The target was a thioesterase domain-containing protein from Alicyclobacillus.

Target sequence: MRFILQPLDQFLGFQYQRLSSARVLILLQLKPIHFNSVGVVHGGIISTMVDVAMSNLVEADENGVQRAVTTDLHTTFVTGATGEMLAAEASIVKQGRRLMYAECEVRNDQDQLVARSVGTFFMKQTE

Starting nanobody, numbered sequentially rather than by an antibody scheme: DVQLVESGGGLVQPGGSLRLSCAASESIRRIYMMAWYRQGPGEQRELVAVIRISGRRDYADSVKGRFTISRDNAKNMVYLLMSNLRPEDTAVYYCNRLLGEPWGQGTQVTVSS

Computed backbone of the complex, before any changes:
């Protein structure tokens, strides 16, 4: 299944792995640019990770263009993220014809939960 | 570079079992995910199983319930216990950290009556 091709992911350093037809993993090796002023991973980086992870639950088209767009994204930051790596694991909660409801957990390199998110995605028409 | 040596493959009858081993040249204790992959003739390498540093595991749908991944950080070893083998499990099996390089030589598993 194809992943969405977009420059922001490459700039941030995201790597993709499909775990199953309903589960996607985004890996991020942490670099200084990912951290905020208090020394933990910037909430915006985590929010981008979960959006990318959940968006990739829908296979991209032949040109790497996404077939669904985010309508709502709600992230709870459980603890400040540090360490060497983050993993965002997204799962389909419910797949409708027009809407997909998804969830995502972000964990650090010790497999500790750092954030949890839910999102709603609008399915674009195939044309 | 972490060098990986896979072993334990062989010829086995359908319904049989094999235990694959993967020896790493460096400590795997801090590696977040170790994985087994396989590549059948003319196919792309596909993910079979992953094990996280915490011991949480995931499997491809085609092997779920039949295969078990494990890791022994003290010995720098990763294992794949394969049960109830089917002809479609025939492949070269590789271990690596998830999305890692380089690849080892792999170990051939052939399931044939």

However plausible, all structures and binding effects described here were computed, not measured.

## Variant 1: I53→F

For the I53→F variant, binding was expected to be far weaker than that of the starting design, the first running best. In CDR2, isoleucine had rested against target Q110, whereas phenylalanine only grazed target D109 and Q110. The larger, rigid ring may have fitted this loop poorly.

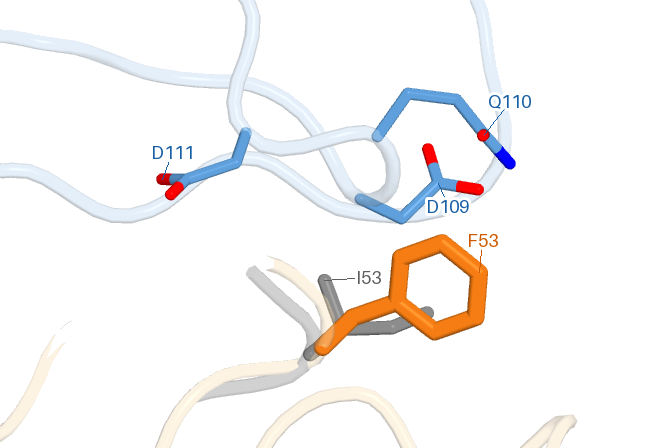
I53→F, with the old side chain in gray, the new one in orange and target D109, Q110 and D111 in blue. Only one of the repeated predictions is pictured each time, with dashes for its possible hydrogen bonds; the text follows the consensus of the predictions, so the two can differ.

## Variant 2: R52→K

Under R52→K, the predicted affinity fell. This CDR2 arginine had formed a salt bridge with target E89 and lain against target D111. Lysine kept only the bridge, and binder R56 lost its own bridge to E89. Preserving the charge was apparently not enough to preserve the surrounding arrangement.

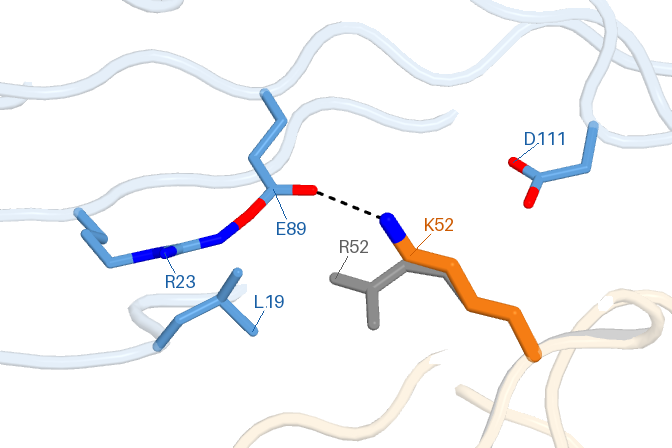
R52→K beside target E89 and D111.

## Variant 3: R52→D + I53→R

R52→D + I53→R was predicted to strongly disfavor complex formation. The binder could not be placed reliably, leaving its new contacts unknown. Aspartate may have been repelled by target E89 and D111, the former partners of binder R52, but neither CDR2 swap was tested alone.

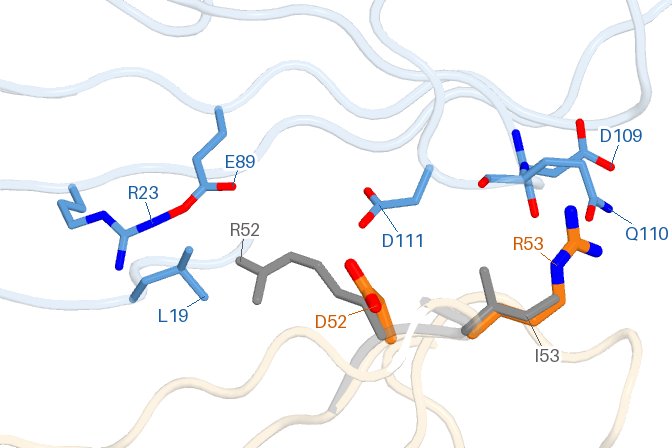
R52→D + I53→R laid onto the earlier design's pose, near target E89, Q110 and D111.

## Variant 4: R52→L + L98→I

Following R52→L + L98→I, the modelled complex was much less stable, and no dependable binding geometry emerged. Leucine could offer no polar bond to target E89, while isoleucine changed the branching of a CDR3 residue that had touched target Q17 and L27. Either could have contributed.

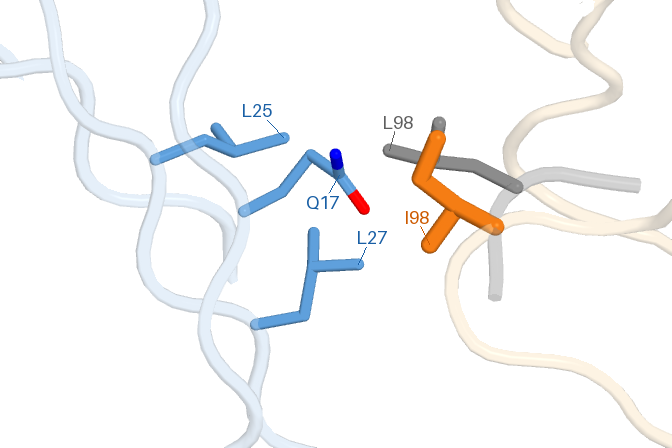
L98→I with target Q17, L25 and L27.

## Variant 5: Y32→K

In the Y32→K variant, predicted binding was about as strong as in the running best, and the swap was not kept. The CDR1 tyrosine had covered target M85, A87, D109 and D111, hydrogen-bonding to the last. Lysine engaged only D109, through a salt bridge. This and new contacts elsewhere, including a bridge from binder R52 to target D111, may have offset the lost packing.

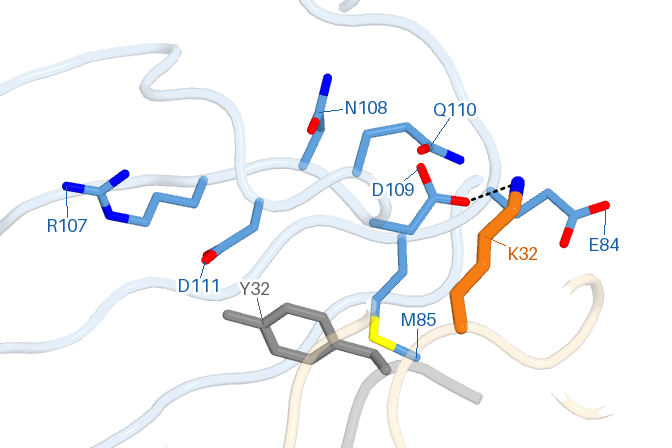
Y32→K among target M85, D109 and D111.

## Variant 6: S54→H + L99→S

For S54→H + L99→S, binding was expected to be far weaker than the running best's. Binder S54 in CDR2 had hydrogen-bonded to target D111, and L99 in CDR3 had leaned on target Q15 and Q17. Crowding by histidine and loss of leucine's surface were both plausible causes, but the variant's placement was too uncertain to tell.

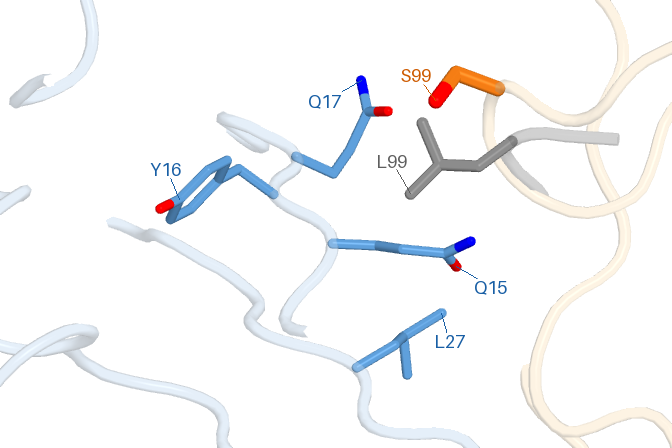
L99→S near target Q15 and Q17.

## Variant 7: R56→Y

Under R56→Y, the computed affinity dropped sharply. Despite lying near the positive target R107, this CDR2 arginine had formed salt bridges with target E89 and D111. Tyrosine merely brushed D111, suggesting that a neutral ring could not replace a cation spanning these carboxylates.

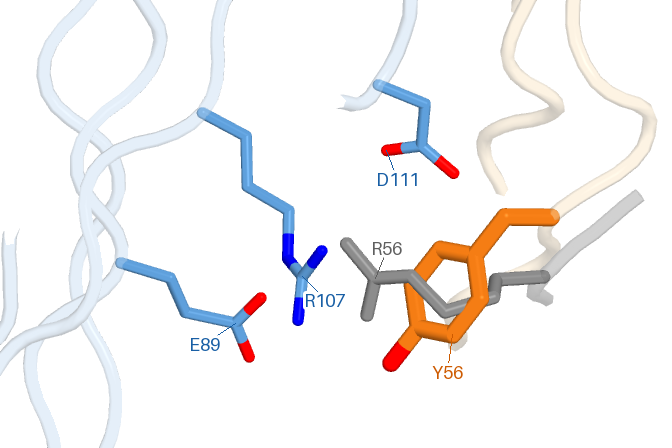
R56→Y with target E89, R107 and D111.

## Variant 8: D58→L

D58→L was predicted to disfavor complex formation. The CDR2 aspartate had paired with target R23 while sitting near the like-charged target E89. Leucine packed against target L19 and E89, and the backbone of binder Y59 hydrogen-bonded to R23, but these gains seemingly did not repay the lost salt bridge.

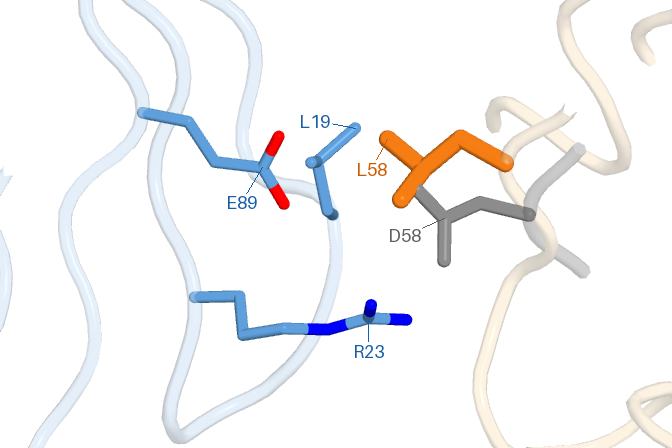
D58→L beside target L19, R23 and E89.

## Variant 9: L99→E

Following L99→E, the modelled complex was less stable. Glutamate stayed against target Q15 and added a hydrogen bond to target Q29, but gave up leucine's contact with target Q17. The cost of partly removing a charge from water may have exceeded the value of the new bond.

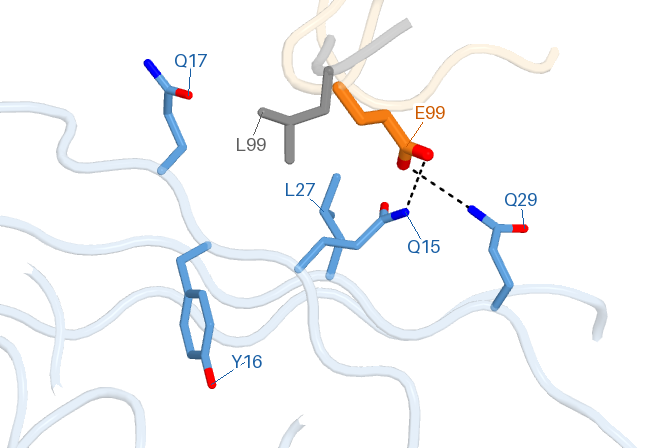
L99→E with target Q15, Q17 and Q29.

## Variant 10: R56→K

In the R56→K variant, predicted binding was weaker than in the running best. Lysine bridged to neither target E89 nor D111, lying instead near the positive target R23, and binder S54 lost its hydrogen bond to D111. The site probably depended on arginine's reach and broad guanidinium group as well as its charge.

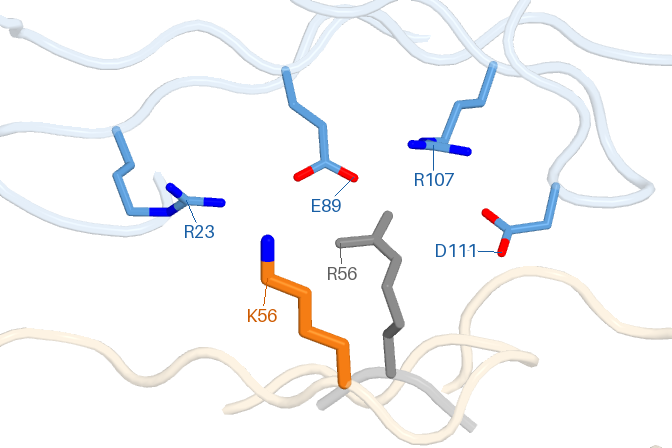
R56→K among target R23, E89 and D111.

## Variant 11: R56→F

For R56→F, much weaker binding was expected than for the running best. Phenylalanine forfeited the salt bridges and made only glancing contact with target R23. As in the tyrosine variant, binder R52 picked up a bridge to target D111, which appeared to be a poor substitute.

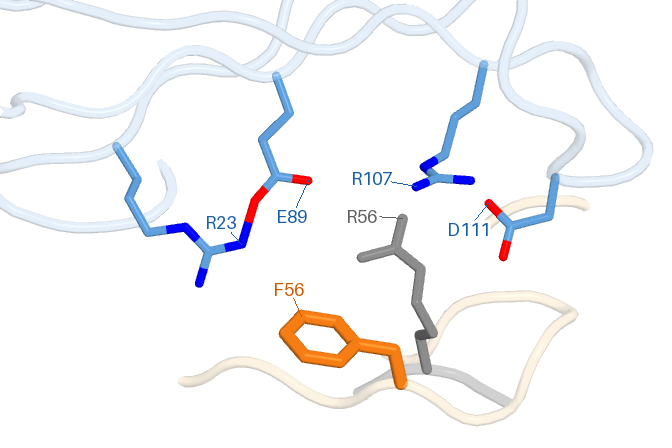
R56→F near target R23, E89 and D111.

## Variant 12: R30→F

Under R30→F, the predicted affinity declined. This CDR1 arginine had made no persistent contact with the target, and phenylalanine scarcely reached target Q110. The contacts did not explain the decline.

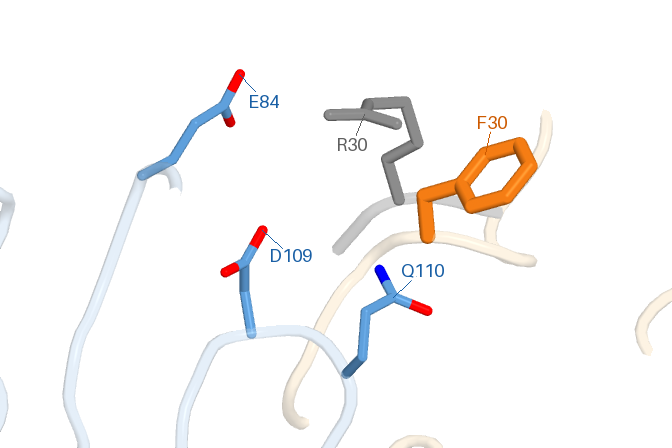
R30→F with target E84, D109 and Q110.

## Variant 13: Y32→F

Y32→F was predicted to favor complex formation, and this variant became the running best. Removing the hydroxyl cost the hydrogen bond to target D111, but the ring kept its packing on target M85, A87, D109 and D111 and added N108. Binder M33 and L99 also gained contact with target L27. The ring, perhaps now freer to settle, seemed to matter more than its hydroxyl.

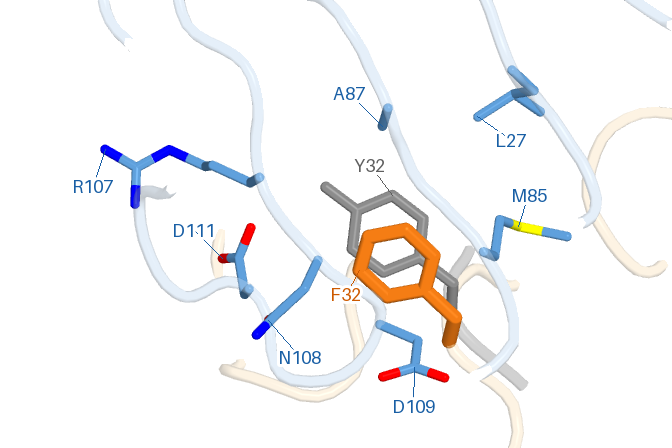
Y32→F among target M85, A87, N108, D109 and D111.

## Variant 14: F32→L + D58→Y

Following F32→L + D58→Y, the modelled complex was less stable than the new running best. Leucine retained target D109 and D111 but lost M85, A87 and N108. Tyrosine exchanged the salt bridge with target R23 for packing there and a hydrogen bond to target E89. Both swaps gave something up, and their effects could not be separated.

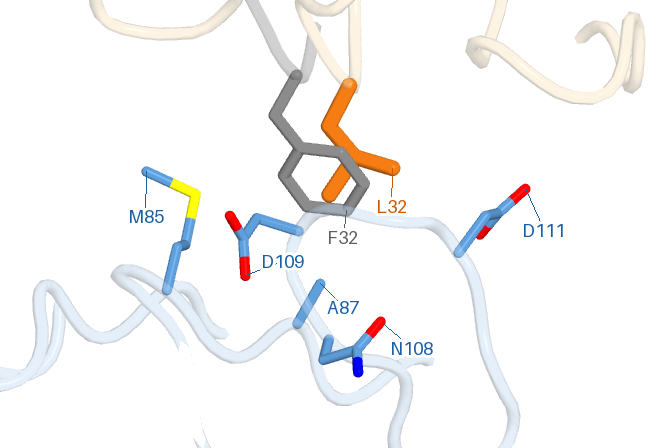
F32→L beside target M85, A87, N108 and D109.

## Variant 15: D58→E

In the D58→E variant, computed binding was far weaker than in the running best. Glutamate still paired with target R23 and remained near target E89, but no longer touched target L19. Binder D61, in the framework, also lost contact with target S20. The longer acid may have fitted poorly, although the contacts hardly accounted for so large an effect.

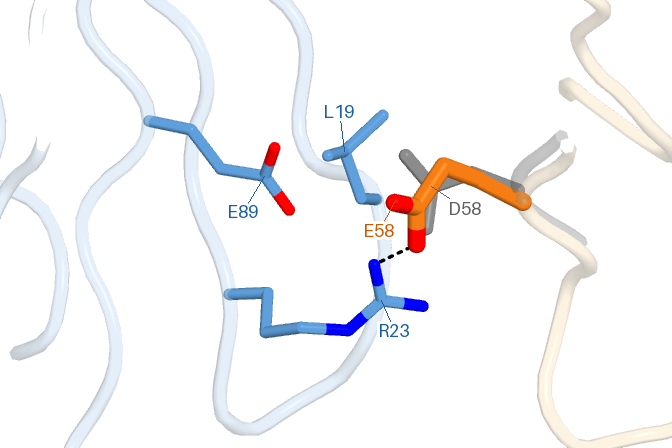
D58→E with target L19, R23 and E89.

## Variant 16: D58→R

For D58→R, binding was expected to be stronger than the running best's, and the swap was carried forward alongside Y32→F. Reversing the charge turned repulsion from target E89 into a salt bridge. Arginine also lay along target L19 and R23, despite sharing the latter's charge, and binder D61 gained a hydrogen bond to the backbone of target S21. Pairing with E89 thus seemed more useful than pairing with R23.

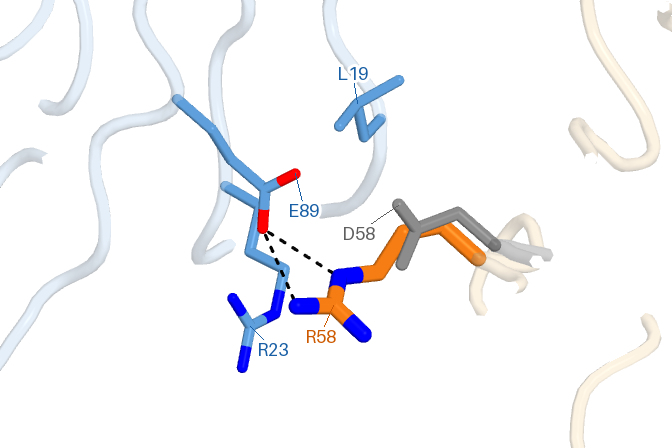
D58→R beside target L19, R23 and E89.

## Variant 17: R58→Y

Under R58→Y, the predicted affinity decreased. Tyrosine stayed against target L19 and hydrogen-bonded to its backbone, but the salt bridge to target E89 disappeared. Binder D61 also lost its contact with target S20 and its bond to the S21 backbone, so arginine may have supported this neighboring patch too.

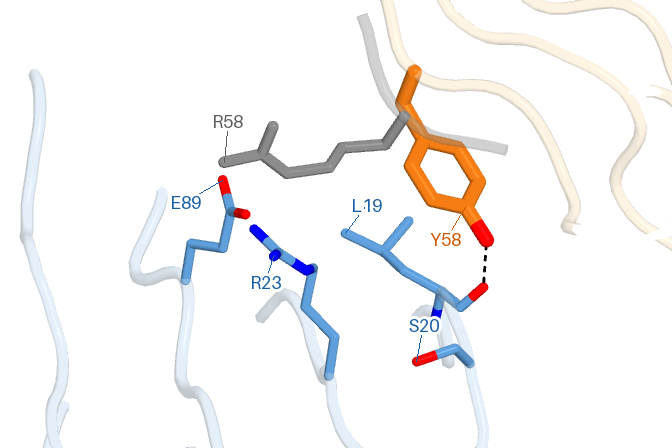
R58→Y near target L19, S20, R23 and E89.

## Variant 18: L98→G

L98→G was predicted to greatly disfavor complex formation. Leucine's packing against target Q17 gave way to a backbone hydrogen bond, while binder L47 lost contact with Q17 and binder L99 with target Q15. Glycine probably left a gap and loosened CDR3 over this target strand.

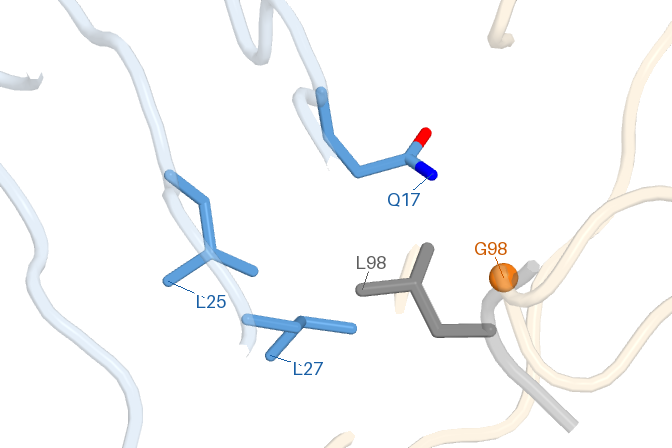
L98→G with target Q17, L25 and L27.

## Variant 19: M33→I + R52→Y

Following M33→I + R52→Y, the modelled complex was more stable, and both swaps were kept. In CDR1, methionine had rested on target L25, whereas isoleucine only skimmed L25 and L27. Tyrosine replaced salt bridges to target E89 and D111 with a hydrogen bond to the former and packing on the latter. Binder F32, V50 and I53 gained contact with target M85, L19 and Q110, respectively.

With binder R56 and R58 already pairing with E89, a neutral donor may have served well while removing a positive charge near target R107. Neither swap was isolated, however, so the gain belonged to the pair.

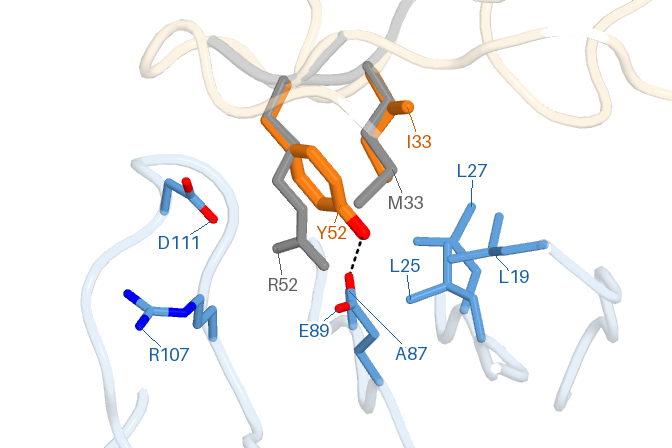
M33→I + R52→Y among target L25, L27, E89, R107 and D111.

## The resulting design

The best design overall carried Y32→F + M33→I + R52→Y + D58→R. It was predicted to bind far better than the starting nanobody, with a confidently modelled interface.

Final sequence: DVQLVESGGGLVQPGGSLRLSCAASESIRRIFIMAWYRQGPGEQRELVAVIYISGRRRYADSVKGRFTISRDNAKNMVYLLMSNLRPEDTAVYYCNRLLGEPWGQGTQVTVSS

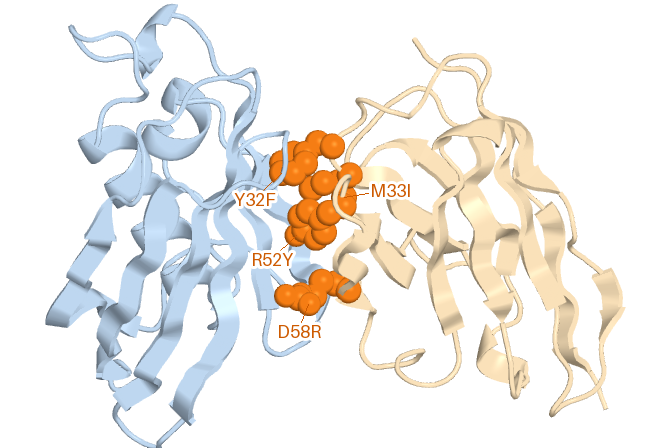
The whole final complex, with the target in pale blue, the binder in pale orange and side chains that differ from the start as orange spheres.

## What the predictions favored

The predictions favored a CDR2 organized around target E89 and D111. At binder position 56, arginine reached both acids and outperformed lysine and, by a wide margin, the aromatic replacements. At position 58, arginine combined a bridge to E89 with packing on target L19. Binder S54 and Y52 supplied hydrogen bonds, although Y52 was assessed only together with I33 and with R58 in place.

Around this polar center, the predictions favored nonpolar packing: phenylalanine at binder position 32 against target M85, A87 and the N108–D111 segment, isoleucine at 53 against target Q110, and leucines at 98 and 99 over the strand bearing target Q15 and Q17. The binder's framework residues L47 and D61 extended the interface from target Q17 to S21.

The single swaps to avoid were those that removed arginine from binder position 56, put glutamate, leucine or tyrosine at 58, placed phenylalanine at 30 or 53, or introduced glycine at 98 or glutamate at 99. Neither a conserved charge nor an added hydrogen bond guaranteed good predicted binding, which appeared to depend on side chains reaching their partners while leaving the neighboring packing intact.